# Nanobody edits against an E. coli proline dehydrogenase family protein, one trial at a time

The target is a proline dehydrogenase family protein from *Escherichia coli*.

Target sequence: PGPRPSISIKLSALHPRYEVAQRERVLSELFANVLELAVRARKLNVGITIDAEEADRLELSLELYEKLMRDPAIAGWGEFGLDIQAYSKRCLPVLVWLTLLGRELGARIPLRLVKG

Starting nanobody, numbered straight along the chain: QVQLQESGGGLVQAGGSLRLSCAASGSSISSWVMGWYRQAPGKQRELVAVIFDDFIRYADSVKGRFTISRDNAKNTVYLQMDSLRPEDTAVYYCNAVNPEDTDDSYWGQGTQVTVSS

Predicted starting complex, target first:
């Protein structure tokens, strides 16, 4: 038993207008796309991880992640994770927030700390 | 040890405002992760807002209406709740988490907020 296979996704590659100014459109359209991928990954027993985002898109990526984690189709799955930039000043607050979210939802949140 | 005491809850008409306070004692919370949670009858407790330094997150259902803030000199965190809706009715709990050890966390006893239509 080695590490489970997983894939990383980059949110900007899945939506042409992944920007804070497009928040409502991003949340509705990108959510559906990522959820479909996550449901497929769950059926194939392949983990999925959202790539780390730059500081100006971090809030949007966290909002999307939370909405996905609350969706019944993947709630409780435990293999839907998130990458966090290790050197960001917001790394520690985000890690603590994700811990609290996981406790609220009763769900494991795979996390990777990545460089640059 | 940290003890947390919430206050400021009550009955309010829809569209109204309330300001919740959470006073901490026993230790300074200036470097801690502070949050507000709520639990409506028959529902699970859910995160409403969190503040850690300049990192602030809100539940989607309260964005634009609620504001978390802290006053480190008073060792107190606040939740300003504006444009209240009946769906905001719940017991609101304050939570403090040591960022160096997230198992080192504390809860207040809660304060009831009731929003009538």
């Amino acid at each position: 038993p080695g590490p489970r296979p997983s894939i990383s996704i980059k949110l900007s590659a899945l939506h042409p207008r992944y920007e804070v100014a497009q928040r409502e459109r991003v949340l509705s359209e990108l959510f559906a796309n990522v959820l479909e991928l996550a449901v497929r990954a769950r059926k194939l027993n392949v983990g999925i991880t959202i790539d780390a985002e730059e500081a100006d898109r971090l809030e949007l990526s966290l909002e999307l992640y939370e909405k996905l984690m609350r969706d019944p189709a993947i709630a409780g799955w435990g293999e839907f994770g998130l990458d966090i930039q290790a050197y960001s000043k917001r790394c520690l607050p985000v890690l603590v927030w994700l811990t609290l979210l996981g406790r609220e939802l009763g769900a494991r949140i795979p996390l990777r700390l990545v460089k640059g | 040890q940290v003890q947390l005491q919430e206050s400021g809850g009550g009955l309010v008409q829809a569209g109204g405002s309330l300001r919740l306070s959470c006073a901490a004692s026993g230790s300074s919370i200036s470097s801690w992760v502070m949050g507000w949670y709520r639990q409506a009858p028959g529902k699970q407790r859910e995160l409403v807002a969190v503040i850690f330094d300049d990192f602030i997150r809100y539940a989607d259902s309260v964005k634009g209406r609620f504001t978390i803030s802290r006053d480190n000199a008073k060792n107190t965190v606040y939740l300003q709740m504006d444009s209240l809706r009946p769906e905001d009715t719940a017991v609101y709990y304050c939570n403090a988490v040591n960022p160096e050890d997230t198992d080192d966390s504390y809860w207040g006893q809660g304060t009831q907020v009731t929003v009538s239509s």

Every structure and every binding effect below was computed from models, and none of it has been tested in the lab.

## 1. F55L + R57F

Both edits fell in the binder's CDR2. F55 packed on the target's L62, P93, V94 and W97. R57 formed salt bridges with the target's E59 and E66, and its side chain also lay against L62 and W97.

According to the structural model, F55L + R57F sharply decreased binding to the target. The starting design stayed the working design. No reliable placement came back for the variant, so its new contacts are unknown. One likely factor is that leucine lacks the flat aromatic ring F55 laid across that greasy patch, though R57F changed at the same time.

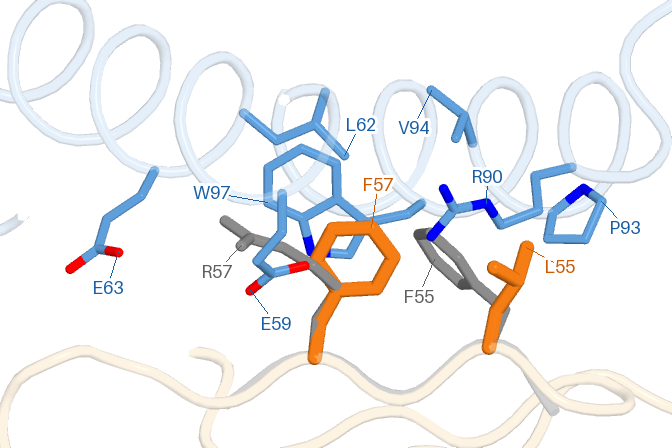
Close-up of F55L and R57F on the earlier design's pose, with old side chains gray, new ones orange, and target residues E59, L62, E63, R90, P93, V94 and W97 blue. These views use one predicted model apiece and draw its polar contacts as dashes; the text follows the consensus of the predictions, so the two can differ.

## 2. I29V + F52V

I29, in CDR1, had no steady contact with the target. F52, in CDR2, packed on the target's L92 and P93.

Tagged I29V + F52V, the binder was predicted to bind the target far less readily, and the edits were dropped. The model could not settle on a pose. Valine is much smaller than phenylalanine, so it probably covered less of L92 and P93. I29V looks a less obvious culprit, since I29 wasn't touching anything steadily.

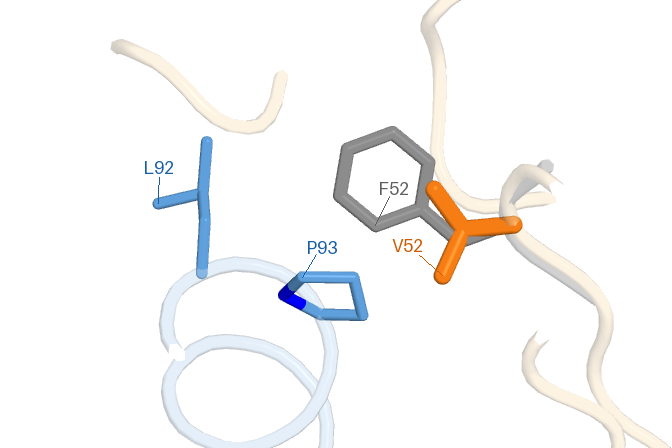
Close-up of F52V, with target residues L92 and P93.

## 3. F52Q + R57A

This pair returned to two CDR2 positions of the binder: F52, against the target's L92 and P93, and R57, which bridged to E59 and E66 and packed on L62 and W97.

The binder was altered by F52Q + R57A, and its predicted grip on the target was greatly loosened. The working design didn't change. Again there was no trustworthy pose to read. Glutamine is polar where F52 met a greasy surface, and alanine is too short to replace much of R57's reach; either could have contributed.

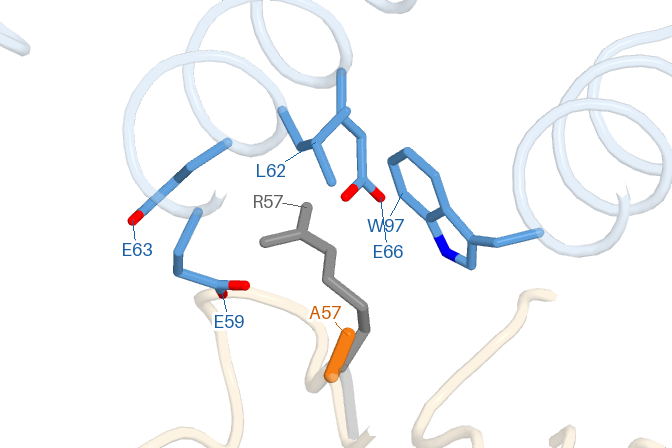
Close-up of R57A on the earlier design's pose, with target residues E59, L62, E63, E66 and W97.

## 4. V33F + D101N

V33, in CDR1, packed on a single target residue, V96. D101, in CDR3, had no steady contact with the target.

If V33F + D101N was applied to the binder, binding was predicted to go up by a large margin. Both edits were carried forward into a new working design. F33 now packed on the target's P93, V96, W97 and L100, while N101 still touched nothing steadily. Elsewhere, D54 gained a salt bridge with the target's R90, and F52 kept P93 but let go of L92. The larger aromatic side chain probably accounts for much of the gain, although D101N was never tried alone.

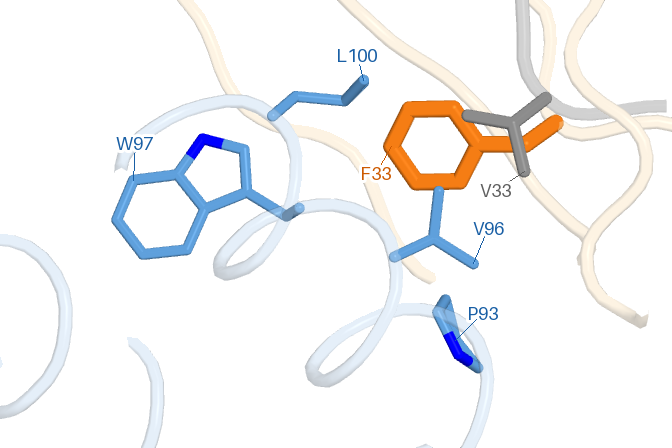
Close-up of V33F, with target residues P93, V96, W97 and L100.

## 5. F55Y + T102S

F55 still sat on the target's L62, P93, V94 and W97. T102, in CDR3, packed on the target's V96 and T99, and hydrogen-bonded to R103 through both its backbone and its side chain.

The thing to know about F55Y + T102S is that it was predicted to weaken the interaction with the target severely. The working design stood. These are small changes on paper, but no dependable pose emerged. Tyrosine adds a polar hydroxyl over a mostly greasy patch, and serine drops a methyl group, so both are suspects.

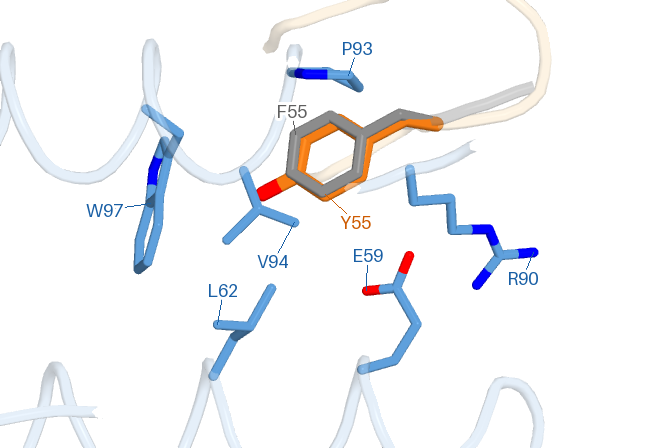
Close-up of F55Y on the earlier design's pose, with target residues E59, L62, R90, P93, V94 and W97.

## 6. F52I + E100P

In the working design, F52 packed on the target's P93. E100, in CDR3, made only marginal contact with L92.

According to the structural model, F52I + E100P decreased binding to the target by a wide margin, so neither edit was kept. This time there was a pose to inspect. I52 still packed on P93, but P100 had no steady contact. The losses were elsewhere: R57 came off L62, and T102 lost both its packing on T99 and its side-chain hydrogen bond to R103. Proline is rigid and may have disturbed CDR3, but the pair can't be separated.

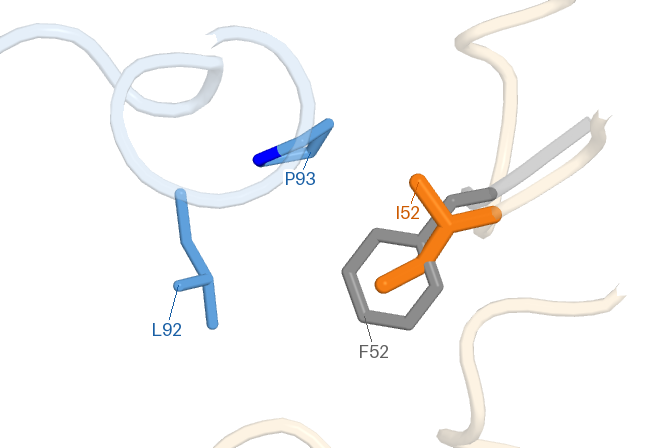
Close-up of F52I, with target residues L92 and P93.

## 7. I56L + D103E

I56, in CDR2, only grazed the target's E59. D103, in CDR3, held a salt bridge with the target's R103.

Tagged I56L + D103E, the binder was predicted to bind the target less readily, a plain drop rather than a collapse. The working design was retained. L56 grazed E59 just as before, while E103 was left with only slight contact with R103. Glutamate carries the same charge as aspartate but is longer, so the likely lesson is that charge alone didn't preserve the bridge.

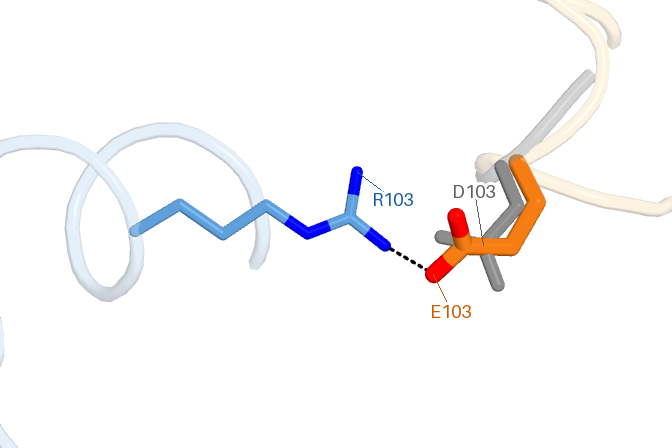
Close-up of D103E, with target residue R103.

## 8. I29V + E100Y

I29 had no steady contact with the target, and E100 had little more than a brush with L92.

The binder was altered by I29V + E100Y, and its predicted grip on the target was kept about as it was. The edits were not carried forward. V29 stayed out of contact, Y100 packed on L92, and F52 regained its own packing on L92. An aromatic ring suits a greasy leucine better than a charged glutamate does, yet these contacts don't explain why the prediction failed to improve.

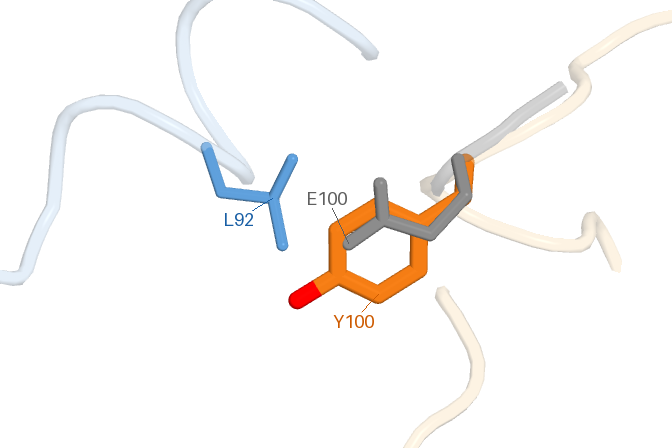
Close-up of E100Y, with target residue L92.

## 9. R57Y + D103R

In the working design, R57 bridged to the target's E59 and packed on L62 and W97. D103 bridged to R103.

If R57Y + D103R was applied to the binder, binding was predicted to go down heavily. The working design was unchanged. No firm pose was available, but D103R set a positive charge where the target already presents one at R103, so repulsion is a likely part of the trouble. What R57Y added can't be told from this pair.

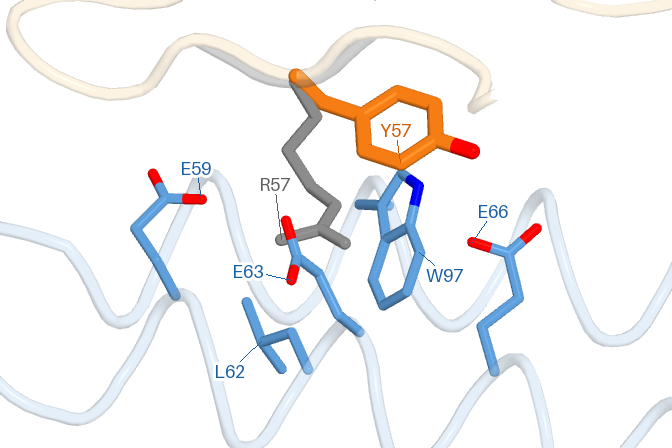
Close-up of R57Y on the earlier design's pose, with target residues E59, L62, E63, E66 and W97.

## 10. F55L + R57K

F55 covered the target's L62, P93, V94 and W97, and R57 bridged to E59 while packing on L62 and W97. The second edit kept the positive charge.

The thing to know about F55L + R57K is that it was predicted to weaken the interaction with the target drastically. It went no further. The model again offered no usable pose. Keeping a positive charge at 57 did not rescue the pair, which is consistent with the aromatic ring at 55 mattering.

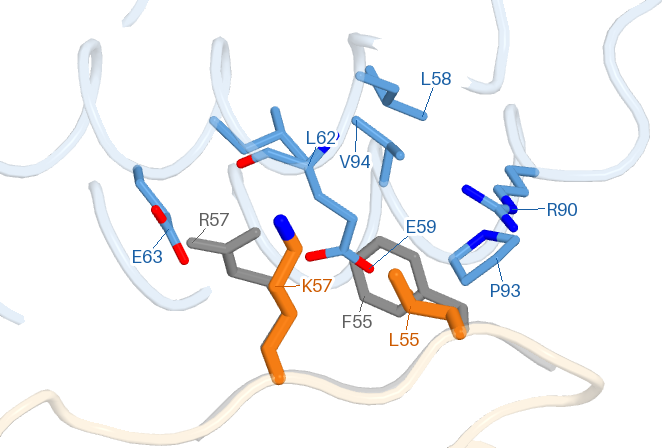
Close-up of F55L and R57K on the earlier design's pose, with target residues L58, E59, L62, E63, R90, P93 and V94.

## 11. P99I + D103Y

P99, in CDR3, packed on the target's L92, and D103 bridged to R103.

According to the structural model, P99I + D103Y decreased binding to the target, again a plain loss. The working design held. I99 packed on both L92 and V96, but Y103 merely skimmed L92, so the salt bridge was gone. T102 also lost its packing on V96 and T99 and its backbone hydrogen bond to R103. The extra greasy contact probably didn't repay those losses.

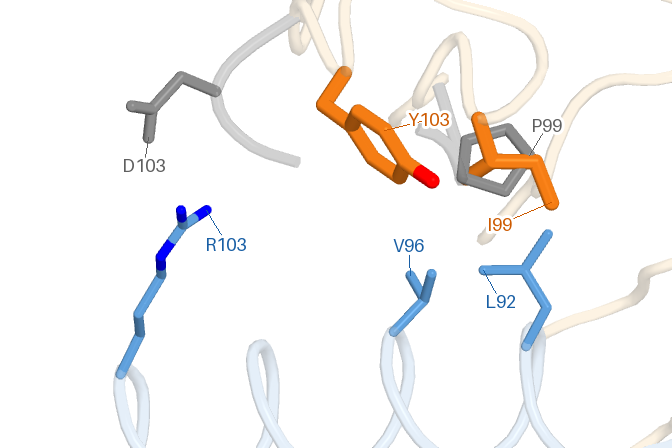
Close-up of P99I and D103Y, with target residues L92, V96 and R103.

## 12. R57Y + P99N

R57 had its bridge to the target's E59 and its packing on L62 and W97. P99 packed on L92.

Tagged R57Y + P99N, the binder was predicted to bind the target much less readily, and the edits were set aside. With no credible pose, the contacts can't explain the result. Asparagine is a polar swap against greasy L92, which may have hurt, but R57Y is equally open to blame.

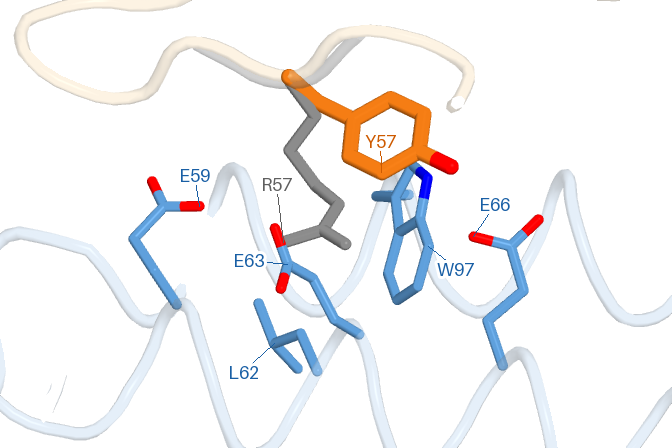
Close-up of R57Y on the earlier design's pose, with target residues E59, L62, E63, E66 and W97.

## 13. D53W + P99F

D53, in CDR2, had no steady contact with the target. P99 packed on L92.

The binder was altered by D53W + P99F, and its predicted grip on the target was badly loosened. The working design remained in place. Both edits brought in large aromatic side chains, and the model found no convincing pose. Crowding is a reasonable guess, but only a guess.

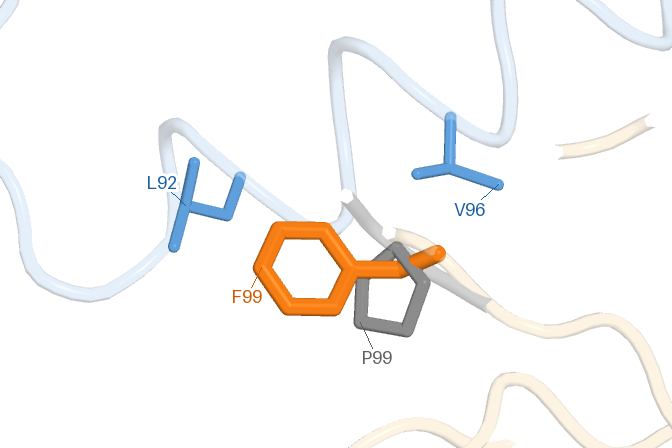
Close-up of P99F, with target residues L92 and V96.

## 14. V97I + T102A

V97, in CDR3, packed on the target's L100. T102 packed on V96 and T99 and hydrogen-bonded to R103 through backbone and side chain.

If V97I + T102A was applied to the binder, binding was predicted to go down a great deal. Neither edit was adopted, and no solid pose was obtained. Alanine has no hydroxyl, so it could not make the side-chain hydrogen bond to R103. That is the likelier weak point, as V97I is a mild change.

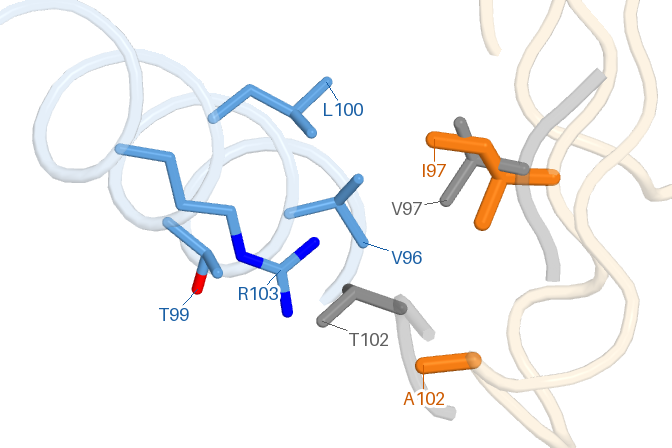
Close-up of V97I and T102A on the earlier design's pose, with target residues V96, T99, L100 and R103.

## 15. F52W + T102E

F52 packed on the target's P93, while T102 kept its packing on V96 and T99 and its two kinds of hydrogen bond to R103.

The thing to know about F52W + T102E is that it was predicted to weaken the interaction with the target very strongly. The working design carried on as it was. Glutamate's charge might have been expected to suit R103, but no reliable pose showed it doing so. Both new side chains are larger than the old ones, so poor fit is plausible.

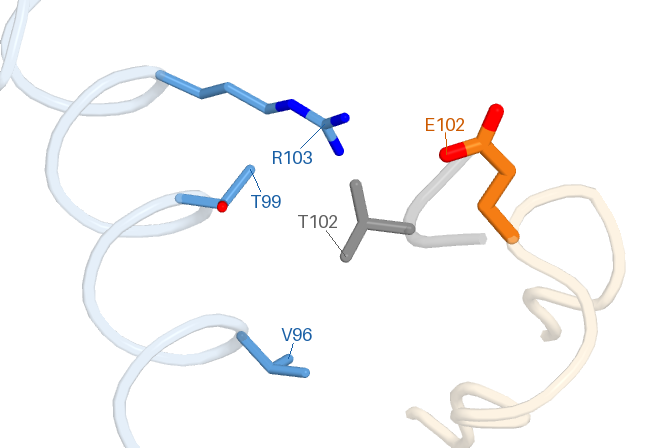
Close-up of T102E on the earlier design's pose, with target residues V96, T99 and R103.

## 16. P99R + T102A

P99 packed on the target's L92. T102 supplied the packing on V96 and T99 and the hydrogen bonds to R103.

According to the structural model, P99R + T102A decreased binding to the target substantially, and the working design was kept. The pose was too uncertain to interpret. Arginine puts a charge beside greasy L92, and alanine again gives up the side-chain hydrogen bond, so both edits had a plausible cost.

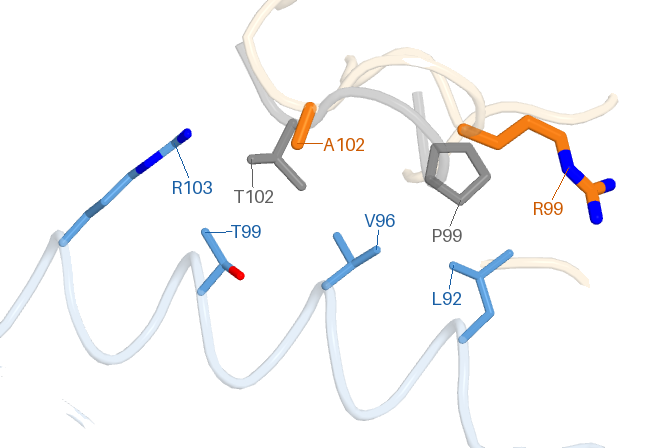
Close-up of P99R and T102A, with target residues L92, V96, T99 and R103.

## 17. R57K + P99L

R57 bridged to the target's E59 and packed on L62 and W97, and P99 packed on L92.

Tagged R57K + P99L, the binder was predicted to bind the target far less readily. The edits were not retained. K57 still packed on L62 and W97 but lost the bridge to E59, while L99 packed on L92 and P93. T102 lost its packing on V96 and T99 and its backbone hydrogen bond to R103, and the binder's D60 came near the target's E66, a like charge. The loss around T102 probably outweighed the extra packing by L99.

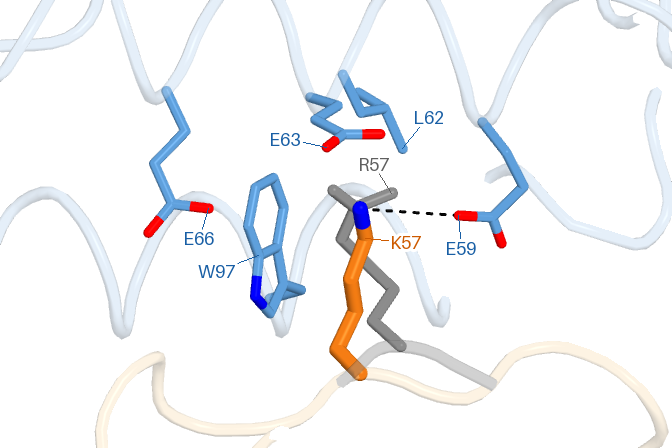
Close-up of R57K, with target residues E59, L62, E63, E66 and W97.

## 18. R57M + E100Y

R57 had the same bridge to the target's E59 and the same packing on L62 and W97. E100 made only faint contact with L92.

The binder was altered by R57M + E100Y, and its predicted grip on the target was tightened, a plain gain. Both edits entered the working design. M57 packed on E59, L62 and W97, and Y100 packed on L92. F52 also regained L92, and K63 packed on the target's R23 and E63. The cost was two salt bridges, R57 with E59 and D54 with R90. Methionine's uncharged side chain probably suited L62 and W97. E100Y had come out level alongside I29V, which hints that R57M mattered more, but doesn't prove it.

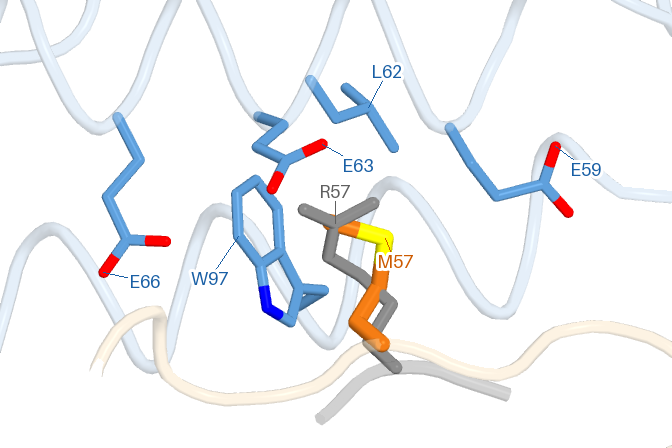
Close-up of R57M, with target residues E59, L62, E63, E66 and W97.

## 19. F33Y + D54F

F33 packed on the target's P93, V96, W97 and L100. D54, in CDR2, was in slight contact with E59, K89 and R90.

If F33Y + D54F was applied to the binder, binding was predicted to go down, plainly but not drastically. The working design stayed put. Y33 kept all four of F33's contacts, while F54 only just reached R90. D54F removed a negative charge near the positive K89 and R90, which may explain the drop, though tyrosine's added hydroxyl could have contributed.

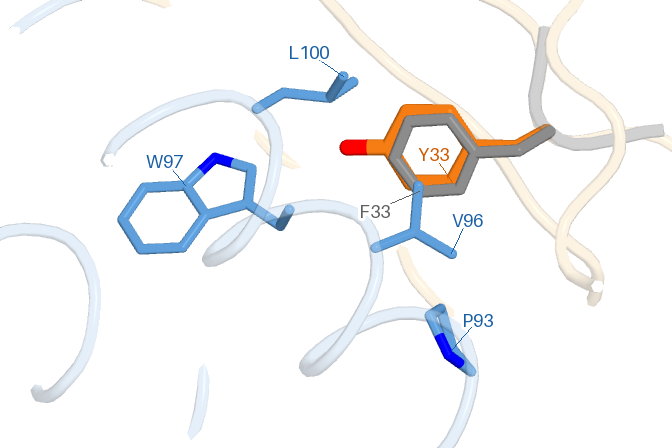
Close-up of F33Y, with target residues P93, V96, W97 and L100.

## The final design

The best design overall was the one from trial 18, carrying V33F, D101N, R57M and E100Y. It was predicted to bind far better than the starting nanobody.

Final sequence: QVQLQESGGGLVQAGGSLRLSCAASGSSISSWFMGWYRQAPGKQRELVAVIFDDFIMYADSVKGRFTISRDNAKNTVYLQMDSLRPEDTAVYYCNAVNPYNTDDSYWGQGTQVTVSS

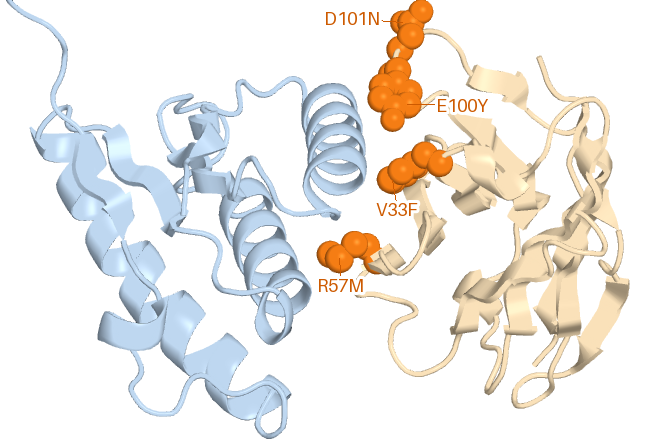
The whole final complex, with the target pale blue, the binder pale orange, and the side chains that differ from the start shown as orange spheres.

## What this target wants from a binder

The predictions favor a greasy, well-fitted centre with a few polar contacts at its edge. On the binder, F33, F52, F55 and M57 carry most of that centre, facing the target's L62, L92, P93, V96, W97 and L100. Phenylalanine is favored at 33, 52 and 55. At 52, valine, glutamine, isoleucine and tryptophan all sat in pairs that fared far worse, as did leucine and tyrosine at 55, but every one of them had a partner edit. Methionine is the favored choice at 57, where the lost salt bridge with E59 evidently could be afforded.

In CDR3, the predictions favor keeping P99 against L92. Larger greasy replacements there could gain contacts while T102 lost its own. Y100 adds packing on L92, though its separate value is unclear. T102 looks worth keeping for its packing on V96 and T99 and its hydrogen bonds to R103, and D103 for its salt bridge with that same arginine. D60 and K63, which pair with the target's K67 and E63, were never edited, so their importance is untested.

What the predictions advise against is a positive charge facing R103, polar or shortened side chains over the greasy patch, and extra bulk in CDR3 that costs T102 its contacts. Because the edits always came in pairs, these are leanings to test one at a time, not settled rules.